Shaping a minibinder against a bacterial plasmid stabilization protein

A tryptophan, the bulkiest of the amino acids, stands out on one face of our target, a bacterial plasmid stabilization protein. The same face offers a short strand and helices that mix greasy side chains with charged ones, most of them positive.

The target reads: MKYQIEYSRTAQKTLMKMPRNTAELIRQKIWEVADNPSQARNVKALHHEIAGYRLRVGDWRVFFDLVNGAPRVLAVTAIRSRGGAYK

We start from a helical minibinder of 92 residues: HLSIEELIQIMVKFAKARSSNLNPQQKELYNQFMNAVQDFLNFIDKARKSGTPPDERELERKLNRIGSHFFEFVMALGDYDYRFLEYILDNL

Co-folded model of the target and the binder:
Amino acid sequence: MKYQIEYSRTAQKTLMKMPRNTAELIRQKIWEVADNPSQARNVKALHHEIAGYRLRVGDWRVFFDLVNGAPRVLAVTAIRSRGGAYK
Amino acid sequence: HLSIEELIQIMVKFAKARSSNLNPQQKELYNQFMNAVQDFLNFIDKARKSGTPPDERELERKLNRIGSHFFEFVMALGDYDYRFLEYILDNL
Repeated sequence: MKYQIEYSRTAQKTLMKMPRNTAELIRQKIWEVADNPSQARNVKALHHEIAGYRLRVGDWRVFFDLVNGAPRVLAVTAIRSRGGAYK
Repeated sequence: HLSIEELIQIMVKFAKARSSNLNPQQKELYNQFMNAVQDFLNFIDKARKSGTPPDERELERKLNRIGSHFFEFVMALGDYDYRFLEYILDNL
């Protein structure tokens, strides 16, 4: 049930621009979801949105898809702060 | 002006140089990166032996996997040059 994590280039740049301890917390929470997505907390399934799921980490929202293949992939498409602003 | 293969060689050398005393998370990320590289090399080798150009969509997908796993490994190390990482990923 473990998923490998892949970040879009946009998500990578977002992580590199935030404070390092914030980025580490977000990466840790994504890792926890990828370890067992069926038991993940703070995850919401989305409908008619740009991604299938959203993970909440403090003031941040992580948008991702689950791709079932070989390997199984948790694909992070975007990471956005509360309020939707890219500052 | 580096080729994609030269960039991957730089990434592999970077990762191998830092592969001592990895904690369990770092080791897993190292292995994911190295597996993505091997998968790409196998893909390229098959295309070369068949004499046909590799499928561009599959090529892009495999390069994105290498880049993402390299990103994850470097971030997990915690001591990285932002400019180096950005340069590698933007040119891959």

Every structure and every shift in binding here comes from computation, not from measurement.

In the starting model, the binder's second helix leans on that tryptophan, W31. Its third helix runs beside target strand residues E6 and Y7, and its fourth meets the target's R9, K13 and M16. Each round mutates the best binder so far, the current lead, and is judged against it.

1. Is predicted binding better after L29I and M75D, or not? Not. It's far worse. In the starting binder, L29 on helix 2 rests against the target's W31, and M75 on helix 3 lies along its R27. The variant cannot be placed reliably on the target. An aspartate beside an arginine sounds attractive, but it may be a poor substitute for methionine's long, greasy chain. Either mutation could be responsible, and we keep neither.

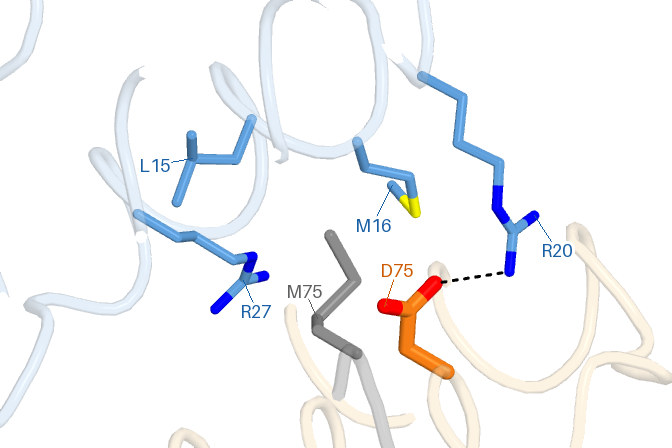
M75D near target residues L15, M16, R20 and R27, with the old side chain gray, the new one orange and the target's residues blue. Each close-up shows one of several predicted models, with close polar atoms joined by dashes; the discussion ignores those that don't recur across predictions.

2. Does E86N cost us anything in binding to the target? No, it is predicted to gain binding. The glutamate on helix 4 only grazes the target's R9, whereas asparagine hydrogen-bonds to R9 and settles against the target's M16. A shorter, neutral amide plausibly fits better where charged and greasy surfaces meet. Although binder R65 loses its packing against target E6, this design becomes the current lead.

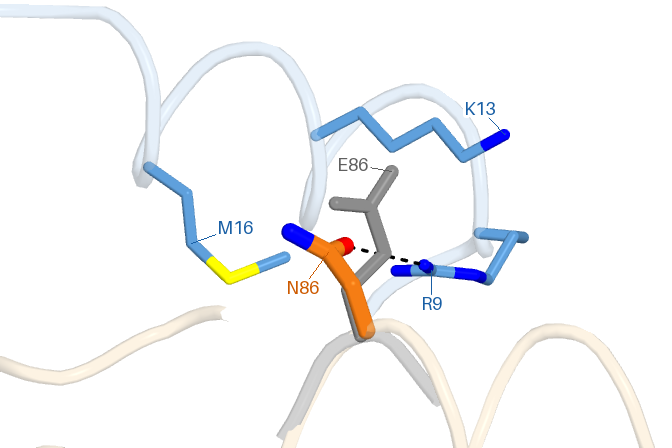
E86N with the target's R9, K13 and M16.

3. In which direction do I4K and L89I push predicted binding? Upward. Position 4, on helix 1, makes no lasting target contact either way. On helix 4, leucine 89 touches only the target's R9, while isoleucine also reaches Q12 and K13 and adds a backbone hydrogen bond with R9. Binder N86 switches its hydrogen bond to K13, D90 loses its salt bridge to R9, and R65 regains its packing. The broader fit at 89 is the likelier cause, though it is not tested alone. Both mutations carry forward.

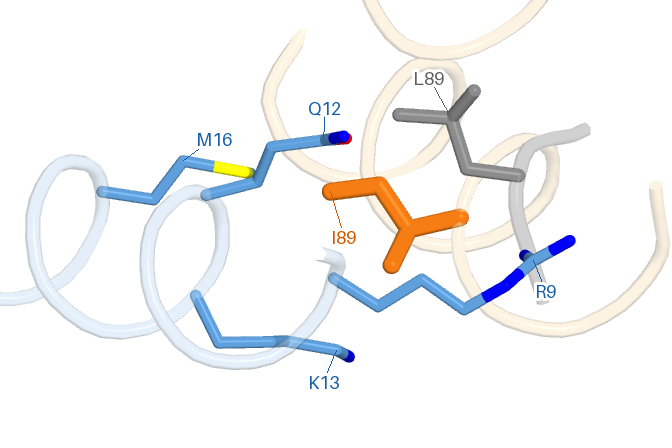
L89I among the target's R9, Q12, K13 and M16.

4. Is modelled binding better after Q25M, S68Y and A76D, or not? Not. It's much worse. On helix 3, the small S68 hydrogen-bonds to the backbone of target Y7; tyrosine lies against the target's I5 and Y7 but forfeits that bond. A76D brings a negative charge near the target's E24, and Q25M, on helix 2, lets go of W31. Binder R65 also loses its salt bridge to E6, and new hydrogen bonds elsewhere evidently fail to compensate. We have several suspects, and the current lead stands.

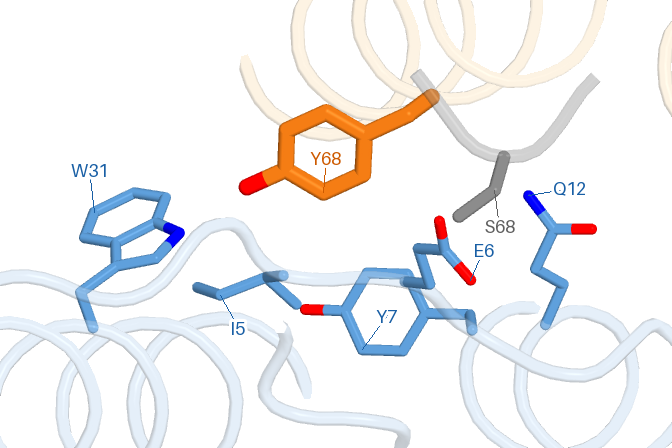
S68Y with the target's I5, E6, Y7, Q12 and W31.

5. Do F71Q and I89E cost us anything in binding? Yes, the predicted loss is large. Binder F71, on helix 3, nestles among the target's Y7, Q12, L15 and M16, while I89 covers R9, Q12 and K13. With both made polar, no trustworthy bound arrangement emerges. Lost hydrophobic packing is a reasonable explanation, though we cannot divide the blame. Both mutations are dropped.

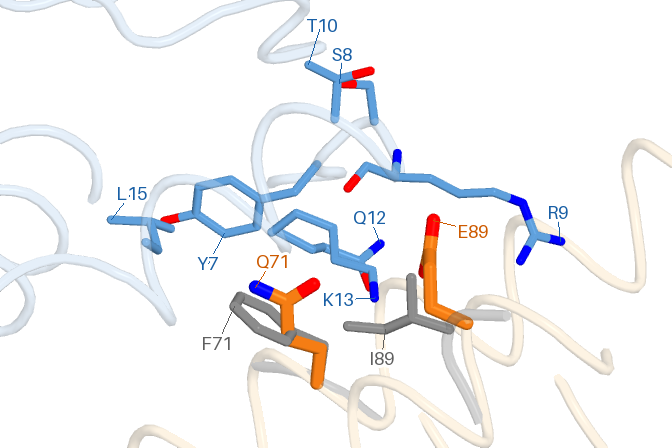
I89E and F71Q, laid onto the earlier design's pose, near target residues including Y7, R9, Q12, K13 and L15.

6. Which way do Q32S and I89V push computed binding? Downward. On helix 2, Q32 lies against the target's Q4, which the shorter serine scarcely reaches. Valine at 89 keeps the backbone hydrogen bond with target R9, but its packing shifts from R9 to M16, and binder R65 packs less against E6. Either shortened side chain may loosen the fit, so the current lead stays.

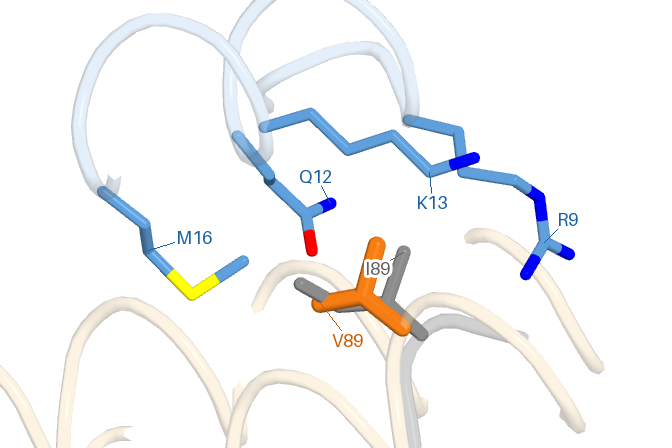
I89V beside the target's R9, Q12, K13 and M16.

7. Is binding expected to be better after K27Q, Q32L and Y82E, or not? Not. It's worse. Binder position 27, on helix 2, stays clear of the target. Leucine at 32 still meets the target's Q4, and glutamate at 82, on helix 4, still meets its M16. Binder E72 trades contact with target I5 for a hydrogen bond to Y7. These contacts do not clearly explain the decline, and none of the mutations is kept.

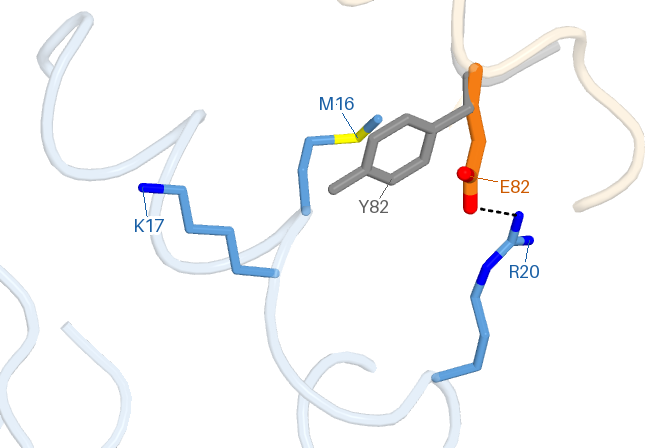
Y82E with the target's M16, K17 and R20.

8. Do R65I and Y82D cost us any binding? No cost; predicted binding roughly holds. Isoleucine at 65, on helix 3, gives up arginine's salt bridge to the target's E6. Aspartate at 82 stays against target M16 and gains a salt bridge to R20, although binder G78 loses its backbone hydrogen bond there and I89 its packing against R9. Gain and losses may cancel. A tie leaves the current lead in place.

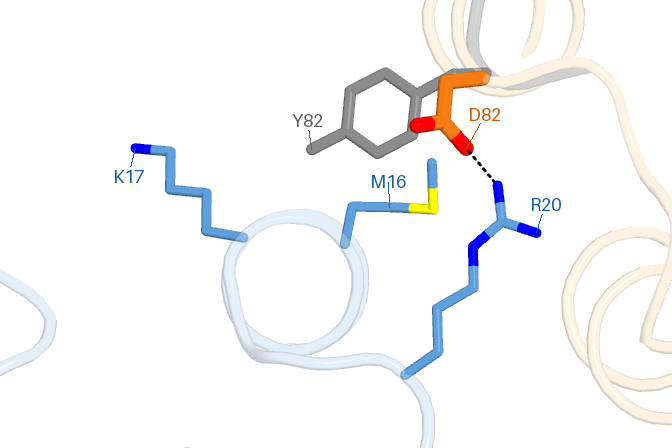
Y82D with the target's M16, K17 and R20.

9. In which direction do N42D and Y80F push modelled binding? Nowhere much; it stays put. Position 42, on helix 2, has no stable target contact before or after. In a binder loop, Y80 leans on the target's R20, and without its hydroxyl the ring only brushes it. That contact seems to contribute little, and the current lead is unchanged.

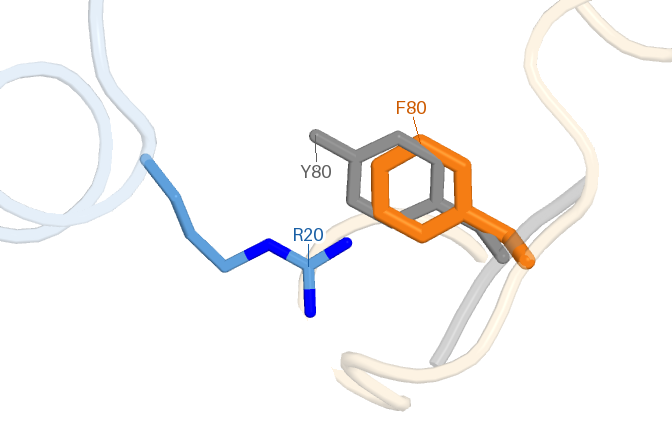
Y80F next to the target's R20.

10. Is predicted binding better after F71L, or not? Not. It's worse. Leucine keeps the target's Q12 and L15 but no longer reaches Y7 or M16. Nearby contacts rearrange: binder N64 and S68 gain hydrogen bonds with Q12, while N86 loses its bond to K13 and I89 its packing against R9. Here a single mutation is responsible, which suggests that being greasy is not enough and the site favors the ring's breadth. F71 stays.

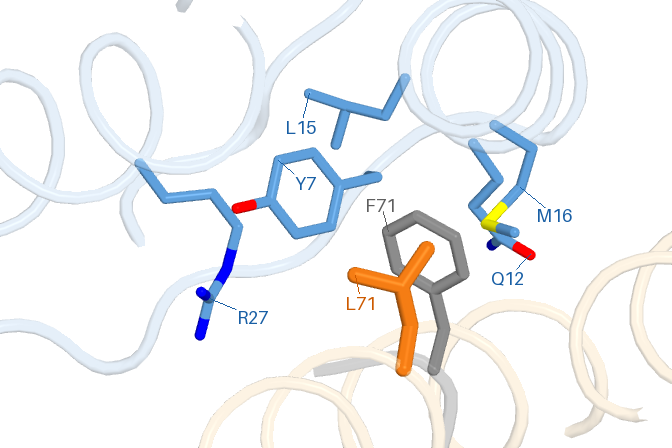
F71L among the target's Y7, Q12, L15, M16 and R27.

11. Does Y82E alone cost us anything? No cost; computed binding is about the same. Glutamate touches the target's M16 as tyrosine does, so this position apparently needs no ring, in keeping with the aspartate of round 8. The decline in round 7 therefore probably comes from K27Q, Q32L or the combination. We stay with the current lead.

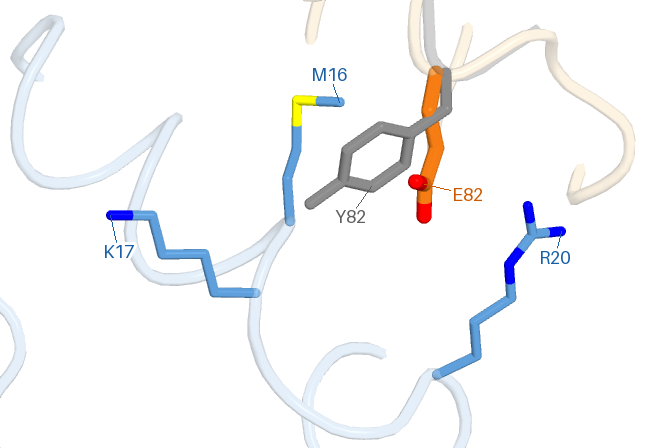
Y82E beside the target's M16, K17 and R20.

12. Where do R48S, D55S and R83D push predicted binding? Nowhere to speak of. These binder positions lie on helix 2, a loop and helix 4 respectively, and none engages the target steadily with either side chain. Changing these charges away from the interface seems to matter little, and nothing carries forward.

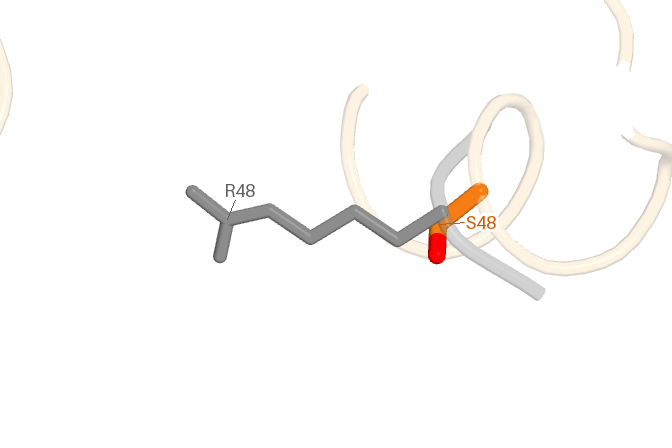
R48S, with no target residue close enough to be drawn.

13. Is modelled binding better after R61V and F71L, or not? Not. It's worse. On helix 3, R61 by now only skims the target's E6, and valine makes no lasting contact. Leucine at 71 retains just L15 of the target residues that phenylalanine covers, and binder N86 again loses its hydrogen bond to K13. Given round 10, F71L is the likely cause. Both mutations are set aside.

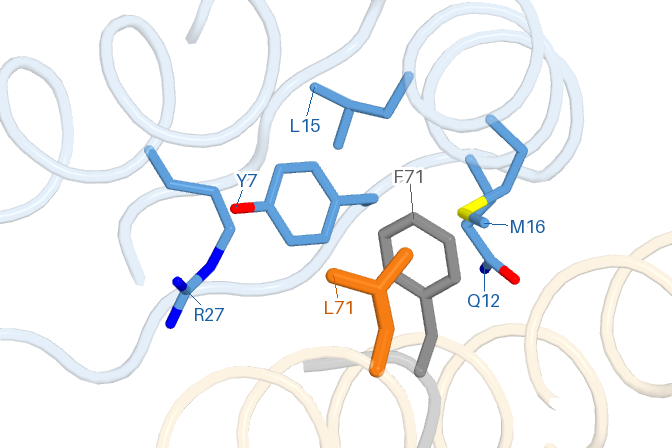
F71L with the target's Y7, Q12, L15, M16 and R27.

14. Does E72P cost us anything in binding? Yes, predicted binding falls steeply. In the current lead, E72 lies against the target's I5 and Y7; with proline, the binder finds no convincing position on the target. Proline lacks the backbone NH that a helix needs, so it probably distorts helix 3 right beside F71. We leave it behind.

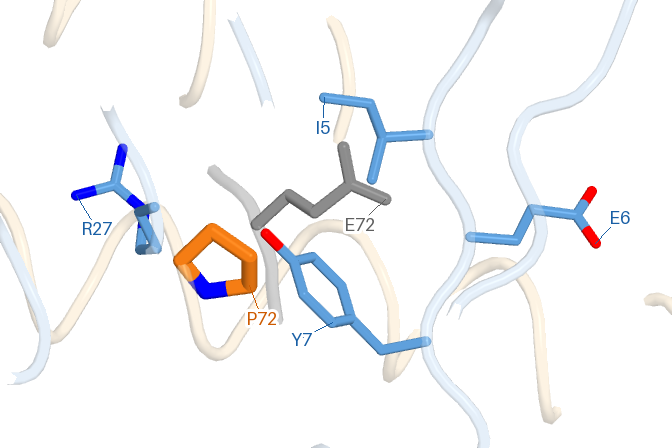
E72P near the target's I5, E6, Y7 and R27.

15. In which direction do H69S and E72N push computed binding? Neither way; it stays about level. Asparagine at 72 remains against the target's Y7 and now hydrogen-bonds to the backbone of I5. One helical turn away, serine at 69 loses histidine's faint contacts with the target's Q4, I5 and E6. Binder M75 gains a backbone hydrogen bond with R27, while R65 loses packing against E6. These changes may offset each other, and the current lead remains.

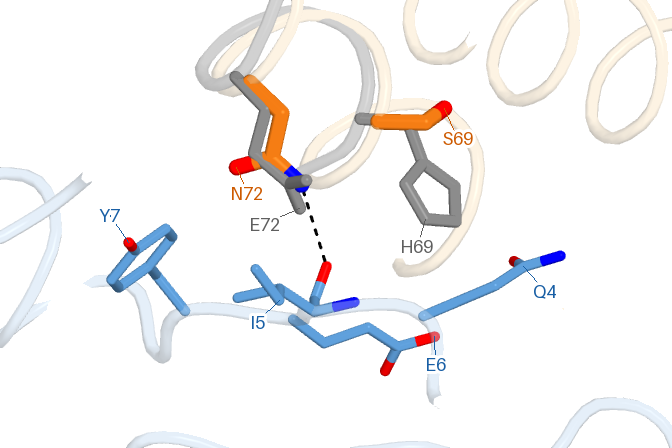
E72N and H69S along the target's Q4, I5, E6 and Y7.

16. Is predicted binding better after L7I, N35Q and E72N, or not? Better, yes. Binder positions 7 and 35, on helices 1 and 2, have no steady hold on the target before or after. N72 again bonds to the backbone of target I5, its amide offering a hydrogen-bond donor that glutamate lacks. This time binder H69 is present, settling against the target's Q4 and E6 and hydrogen-bonding to E6. N72 and H69 may work together, though indirect help from the other mutations cannot be excluded. All three are kept.

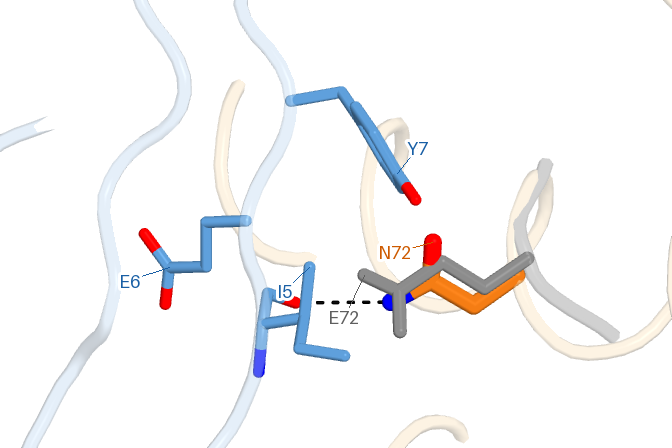
E72N with the target's I5, E6 and Y7.

This last design is the best overall, and it is predicted to bind far better than the start. It carries I4K, L7I, N35Q, E72N, E86N and L89I.

Its sequence is: HLSKEEIIQIMVKFAKARSSNLNPQQKELYNQFMQAVQDFLNFIDKARKSGTPPDERELERKLNRIGSHFFNFVMALGDYDYRFLNYIIDNL

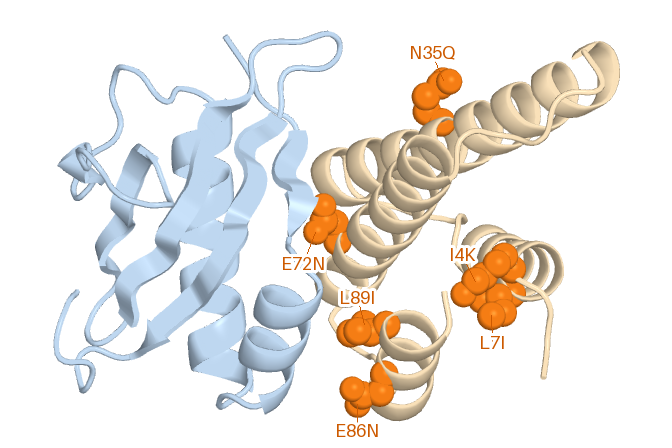
The whole final complex, with the target pale blue, the binder pale orange and the side chains that differ from the start as orange spheres.

So what does this target want from a binder? The predictions favor a broad aromatic ring at binder position 71, spanning the target's Y7, Q12, L15 and M16. Along the target's strand they favor compact hydrogen-bonding side chains: serine at 68 and asparagine at 72, with histidine at 69. On helix 4 they favor asparagine at 86 and, less directly shown, isoleucine at 89, which together cover the target's R9, Q12, K13 and M16. Binder Q25, Q32 and M75 look worth keeping, though none is tested alone, while positions 80 and 82 are more forgiving.

The predictions argue against shrinking F71 or putting proline at 72. More tentatively, since these mutations come in groups, they also argue against bulk at 68 and negative charge at 75, 76 or 89, however inviting the target's arginines and lysines may look.